Shaping a nanobody against ribonuclease VapC

A histidine lies in a surface loop of ribonuclease VapC from Acidobacteriota, among leucine, valine and proline side chains and flanked by helices bearing acidic residues. This patch is the target of a 115-residue nanobody. All structures here are predicted, and every change in binding is a model's assessment of those structures, with nothing measured.

The target sequence is: MNNNDVFLIDTSAWILVLRRDAPEKVKALVDQLLARDLAATTDVIFLELLAGSKTEKEFEELKQDLEAVLHFPIIQEFWIKAARLYFALRRKGITVPTIDVLIATIAIENGAGVVHADQHFDMLSQHTELKTRNLLQVV

The starting nanobody is: QVQLVESGGGLVQAGGSLRLSCAASGFTVDSVNMAWYRQAPGKEREWVAAIMRESGNTKYADSVKGRFTISRDNAKNTVYLQMNSLKPEDTAVYYCYVYYGGSYWGQGTQVTVSA

A model of the two together, with the target as the first chain:
Amino acid sequence: MNNNDVFLIDTSAWILVLRRDAPEKVKALVDQLLARDLAATTDVIFLELLAGSKTEKEFEELKQDLEAVLHFPIIQEFWIKAARLYFALRRKGITVPTIDVLIATIAIENGAGVVHADQHFDMLSQHTELKTRNLLQVV
Amino acid sequence: QVQLVESGGGLVQAGGSLRLSCAASGFTVDSVNMAWYRQAPGKEREWVAAIMRESGNTKYADSVKGRFTISRDNAKNTVYLQMNSLKPEDTAVYYCYVYYGGSYWGQGTQVTVSA
């Protein structure tokens, strides 16, 4: 097994699957990644998801879900790598939020993909080696 | 208190083998995902291998797949990295890593592979 099968589950993907009306196919896809130990997370996804929680119960449940998956630390050099990537994209006229660029950098450096519901990651995959799975395309 | 203590590093000739140990305290090694990282001189720290909590499923970086094996001994609360067919490119400080209410690293153990 190699890291090519592992996906960082972006905040946008978590938000989508947590909706009461989330499509069953989308939930099943993420559940399959979790059950097969193919999901990962990182510190900025903890921050975004937990800070956006509406109740204490949701906060603790999400925290436990994130603690159960493989954790990619933000290696010190990744900050500069993300800055360089952002800079290069902007010079091509491509605007992607800095946090999404950091998440992409973490995934690339770990040989993992990103599962998302945010077209910025599709833009990143067109201009980098990032592999993505867009959950909006499976519904 | 979460602590990780690596050992087993040293100098070895190319083609040789080493086994690294990571003794953990403050948590049980089968209750969390555990990983090995390495950092070569002048390079960033990179992921090497992981062992998943409960299931014991293992994952490897492409550069070490088939040569390295991560394992654990729950009775000793220790995670191992068996490194076979070592190459000069494997020369690095090797770190044990866990996320358990935060990120924790060991102090690292030096592995040096001579040609």

Numbering runs sequentially along each chain and follows no antibody scheme. Each design mutates the template, the best nanobody so far, and is compared with it.

The first design is Tyr97→Gln/Ser103→Arg, both in CDR3. Tyr97 hydrogen-bonds to the target's histidine, His71, and rests against its Pro73, while Ser103 only grazes that pair. The design ranks lower. The nanobody shifts to a different pose, with Gln97 making no lasting contact and Arg103 just brushing target Asn110. Losing the ring may loosen the fit, though the bulky arginine could also be responsible.

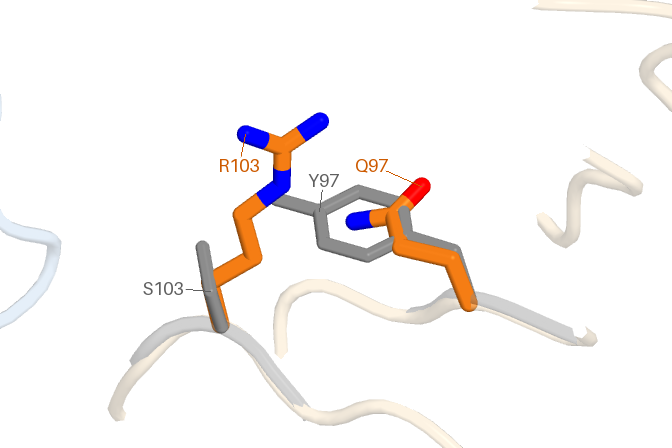
Tyr97→Gln/Ser103→Arg with the old binder laid onto the new pose, old side chains gray and new ones orange; target residues, blue in the close-ups, are too distant to appear here. These views use one predicted model apiece and draw its polar contacts as dashes; the discussion ignores those that don't recur across predictions.

In CDR2, Met52→Val/Ser55→Asn replaces a methionine lying against target Asp37 and Leu70 and a serine hydrogen-bonded to Asp37. The pair is computed to be unfavorable. Asn55 preserves the bond, but Val52 reaches only Asp37. Although the binder's Asn33 and Lys59 now touch Leu70, they may be poor substitutes for methionine's long nonpolar chain.

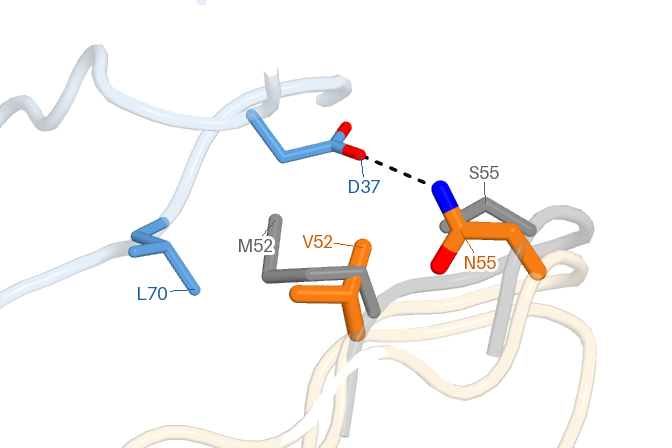
Met52→Val/Ser55→Asn beside target Asp37 and Leu70.

Tyr99→Arg exchanges a CDR3 ring that sits against the target's Phe46 and His71. This design ranks far lower, and no reliable pose emerges. A flexible, charged chain is probably ill suited to a spot beside two aromatic rings.

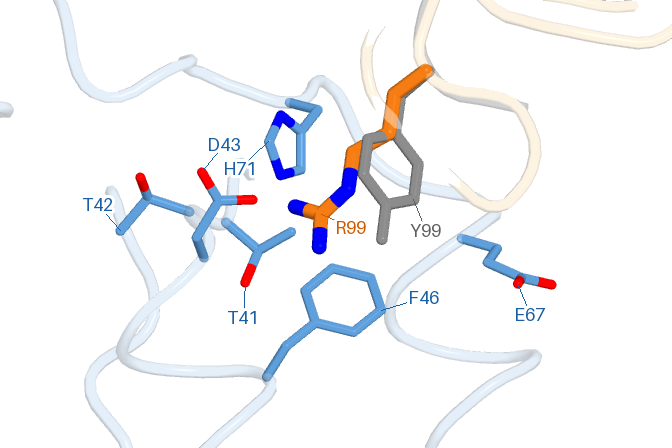
Tyr99→Arg laid onto the earlier design's pose, near target Asp43, Phe46, Glu67 and His71.

Next comes Asn33→Ser/Thr58→Gln. Asn33, in CDR1, hydrogen-bonds to the target backbone at Ala68 and Val69, and Thr58, in CDR2, has only a glancing contact with target Met1. The result ranks below the template. Neither new residue engages the target consistently. Serine may be too short to reach the loop, although its effect cannot be separated from the glutamine's.

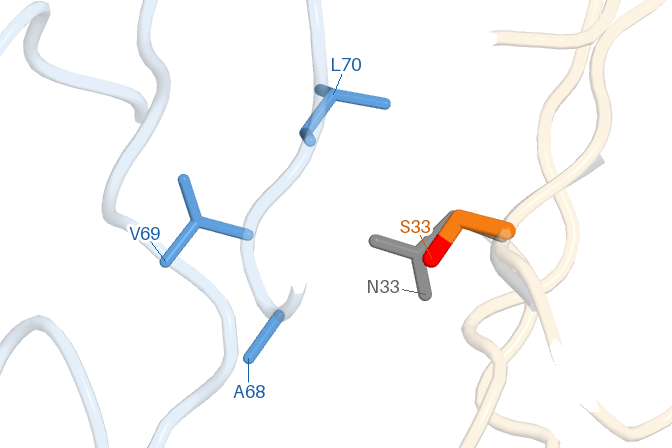
Asn33→Ser with target Ala68, Val69 and Leu70.

Tyr97→Thr/Tyr99→Phe alters both the tyrosine on target His71 and Pro73 and the one on Phe46 and His71. The combination is computed to be strongly unfavorable. Thr97 loses hold of the target. Phe99 keeps the old partners and adds target Glu67, which also bonds to the backbone of the binder's Gly101, while the binder's Trp47 meets target Met1. Since contacts survive at position 99, the loss of Tyr97 is the likelier cause.

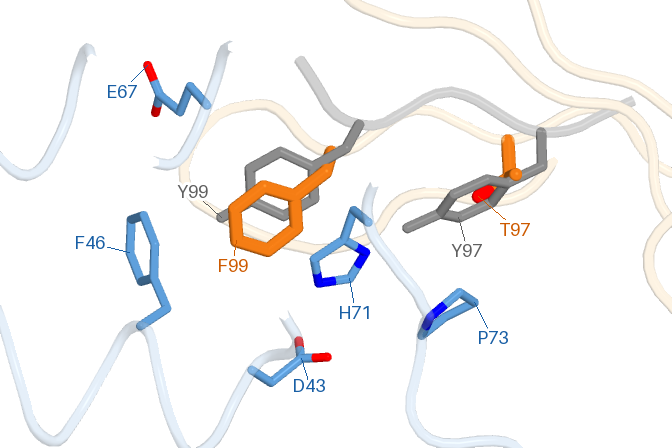
Tyr97→Thr/Tyr99→Phe among target Asp43, Phe46, Glu67, His71 and Pro73.

Met52→His changes only the methionine that spans target Asp37 and Leu70. It ranks lower. His52 touches Asp37 and hydrogen-bonds to it but leaves Leu70. The binder's Asn33 picks up that leucine, and its Lys59 stops packing against Asp37. As with valine, position 52 no longer covers Leu70, and a new polar bond apparently does not make up for that.

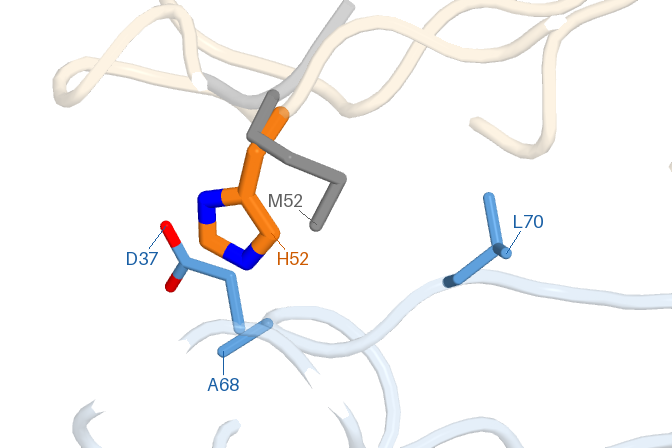
Met52→His near target Asp37, Ala68 and Leu70.

Asn33→Gly/Tyr97→Val removes the asparagine bonded to the backbone of target Ala68 and Val69, along with the tyrosine on His71 and Pro73. The ranking falls sharply, and the model cannot place the nanobody with confidence. Shrinking two side chains that hold the same target loop plausibly leaves too little support, but the share of each is unknown.

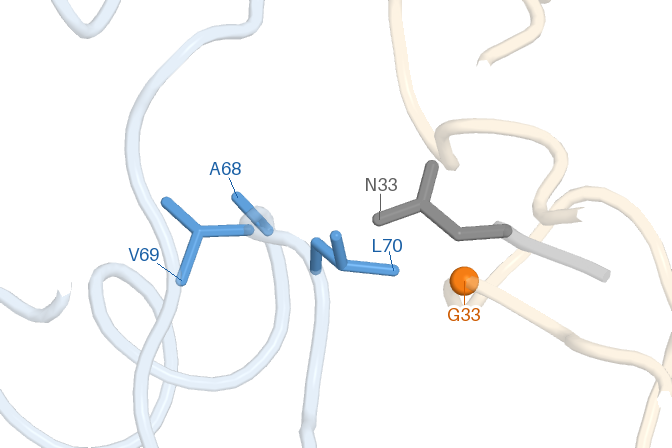
Asn33→Gly beside target Ala68, Val69 and Leu70.

With Tyr99→Asn, a small amide takes the place of the ring against target Phe46 and His71. The mutation is computed to be highly unfavorable. Asn99 touches and hydrogen-bonds to His71, and the binder's Gly101 backbone bonds to target Glu67, yet the Phe46 contact is gone. Aromatic packing seems to be worth more here than added hydrogen bonds.

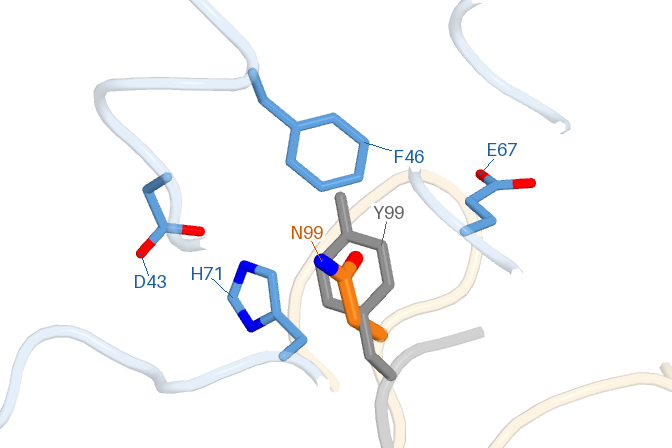
Tyr99→Asn with target Asp43, Phe46, Glu67 and His71.

Arg53→Leu/Lys59→Arg returns to CDR2. Arg53 leans on target Ala68, while Lys59 lies against target Val6 and Asp37 and bonds to the backbone of Asp37. This pair ranks lower. Leu53 finds no steady partner, and Arg59 keeps Val6 and the backbone bond but no longer packs against Asp37. The slightly thinner interface may matter, though the contacts do not show which mutation is at fault.

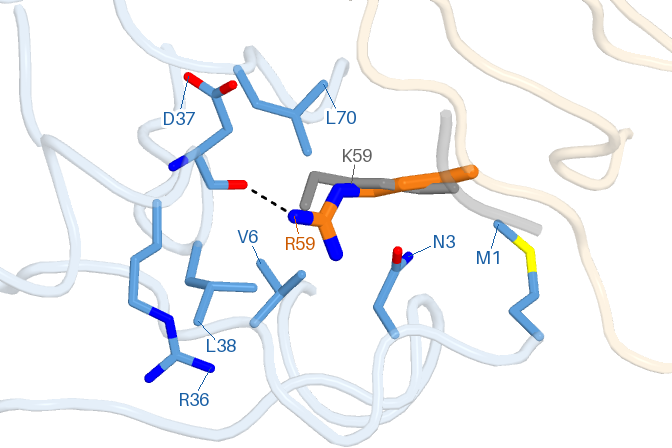
Lys59→Arg near target Val6, Asp37 and Leu70.

Thr58→Arg/Tyr99→Asp replaces the threonine that skims target Met1 and the tyrosine against Phe46 and His71. It ranks far below the template, with no dependable pose. Aspartate lacks a ring and would bring negative charge near the target's Asp43 and Glu67, a plausible explanation, although Arg58 may contribute.

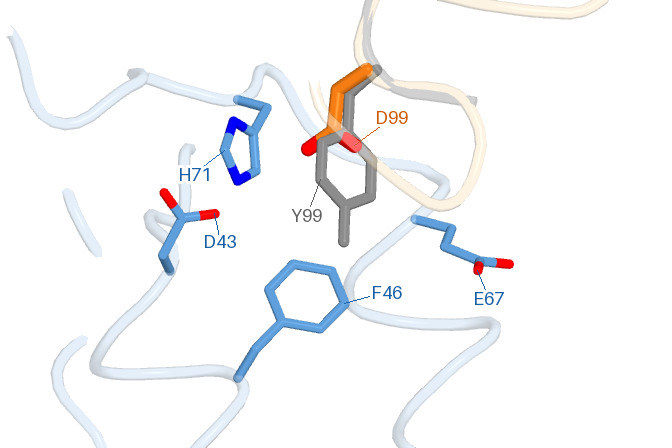
Tyr99→Asp laid onto the earlier design's pose, among target Asp43, Phe46, Glu67 and His71.

In Tyr99→Arg/Gly101→Asp, the ring on target Phe46 and His71 changes together with a CDR3 glycine that has no stable contact. The design is computed to be very unfavorable. Arg99 forms a salt bridge with target Asp43 and both touches and hydrogen-bonds to His71, while Asp101 engages nothing. Even well-matched charges appear unable to repay the loss of Phe46.

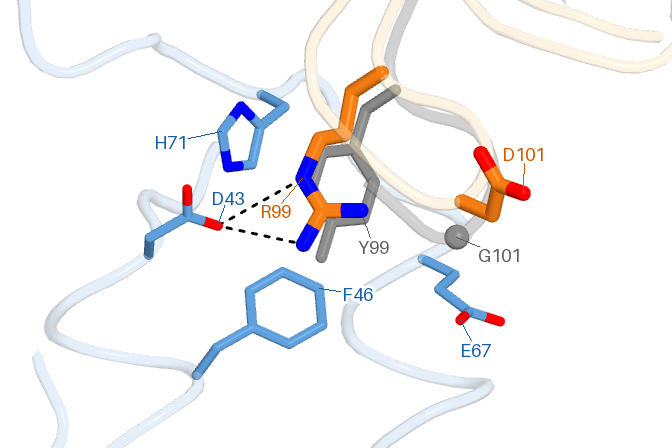
Tyr99→Arg/Gly101→Asp near target Asp43, Phe46, Glu67 and His71.

Tyr99→Leu puts an aliphatic side chain where the tyrosine meets target Phe46 and His71. It ranks much lower, and its placement on the target is uncertain. Hydrophobicity alone seems insufficient, perhaps because branched leucine lacks the reach and flat face of a ring.

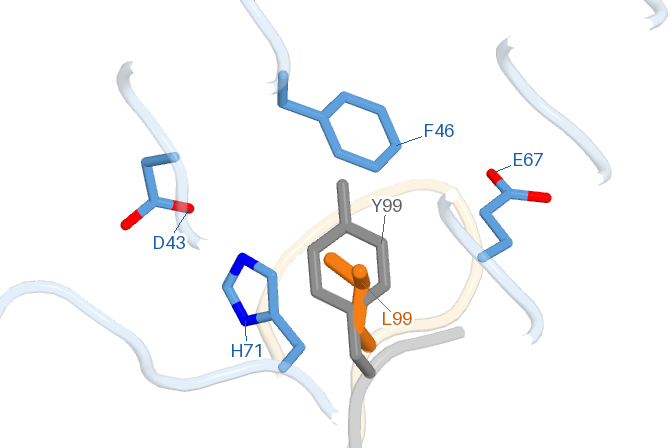
Tyr99→Leu with target Asp43, Phe46, Glu67 and His71.

Arg53→Ala/Tyr99→Phe trims the arginine resting on target Ala68 and takes the hydroxyl off the ring against Phe46 and His71. The pair is computed to be favorable and becomes the template. Ala53 has no persistent contact. Phe99 retains both partners and adds target Glu67, which also bonds to the binder's Gly101 backbone. Keeping the ring probably preserves the packing that other replacements lost, but neither mutation is tested alone, so the gain belongs to the pair. The result also strengthens the suspicion that Thr97 hurt the earlier Phe99 design.

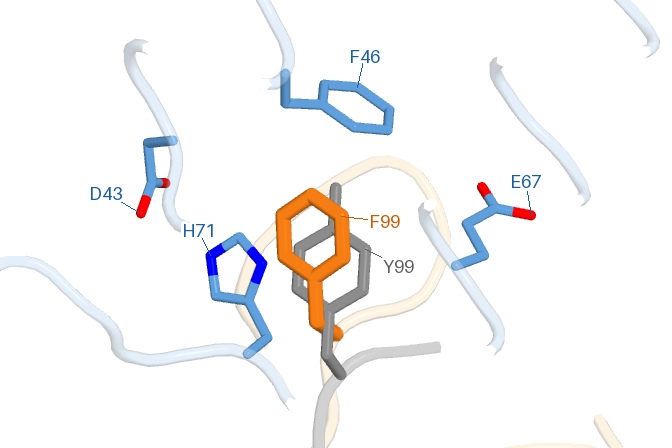
Tyr99→Phe among target Asp43, Phe46, Glu67 and His71.

On this template, Tyr100→Glu changes a CDR3 residue in only faint contact with target Glu67. The design ranks lower. Glu100 makes no regular contact, and the bond from the binder's Gly101 backbone to Glu67 disappears. Repulsion between the two glutamates may push this part of CDR3 away.

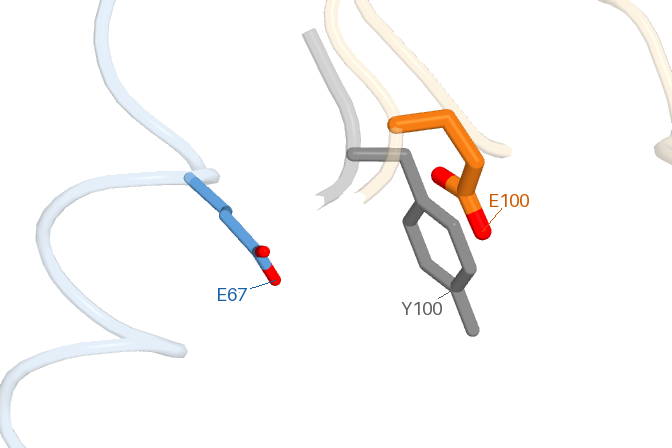
Tyr100→Glu and target Glu67.

Asn33→Tyr, also added to the Ala53/Phe99 template, replaces the amide bonded to the backbone of target Ala68 and Val69. It ranks higher and is kept. Tyr33 lies along target Val69, Leu70 and His71, and its backbone hydrogen-bonds to that of Glu67. Elsewhere, the binder's Ala53, Tyr97 and Tyr100 gain packing against target Ala68, His71 and Glu67, respectively. The large ring probably fills space along the loop and settles neighboring residues, consistent with the poorer designs carrying serine or glycine here.

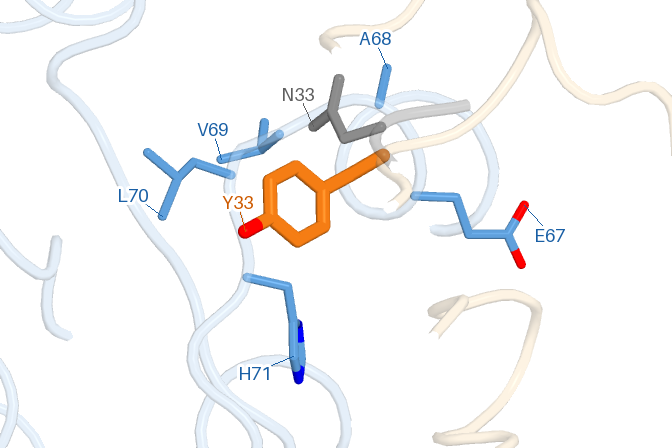
Asn33→Tyr alongside the target stretch from Glu67 to His71.

The best design overall is Asn33→Tyr/Arg53→Ala/Tyr99→Phe. It ranks far higher than the starting nanobody, and its interface is predicted with confidence.

Its sequence is: QVQLVESGGGLVQAGGSLRLSCAASGFTVDSVYMAWYRQAPGKEREWVAAIMAESGNTKYADSVKGRFTISRDNAKNTVYLQMNSLKPEDTAVYYCYVFYGGSYWGQGTQVTVSA

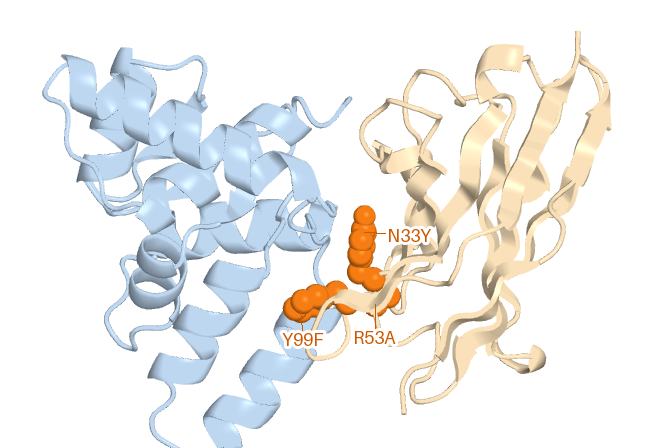
The whole final complex, with the target pale blue, the binder pale orange and side chains that differ from the start as orange spheres.

The predictions favor a binder that surrounds the target's His71 with aromatic rings. Position 99 needs phenylalanine or tyrosine against target Phe46, position 33 does best with tyrosine along target Val69 to His71, and Tyr97 is worth keeping beside target Pro73, although it was only changed in combination. At position 52, long, nonpolar methionine is preferred for bridging target Asp37 and Leu70, while alanine suffices at 53 in the company of Phe99. Around this core, the binder's Asn57 and Lys59 hydrogen-bond to target Asp37. Its framework residues Tyr37 and Trp105 cover target Pro73, and its Glu44 pairs with target Lys81 despite nearby like charges, but those framework contacts are untested.

The predictions argue against shrinking positions 33 and 97, putting a charged, small polar or aliphatic side chain at 99, or placing an acid at 100 next to target Glu67. Above all, they disfavor giving up packing on the target's Phe46 or Leu70 in exchange for a hydrogen bond or salt bridge.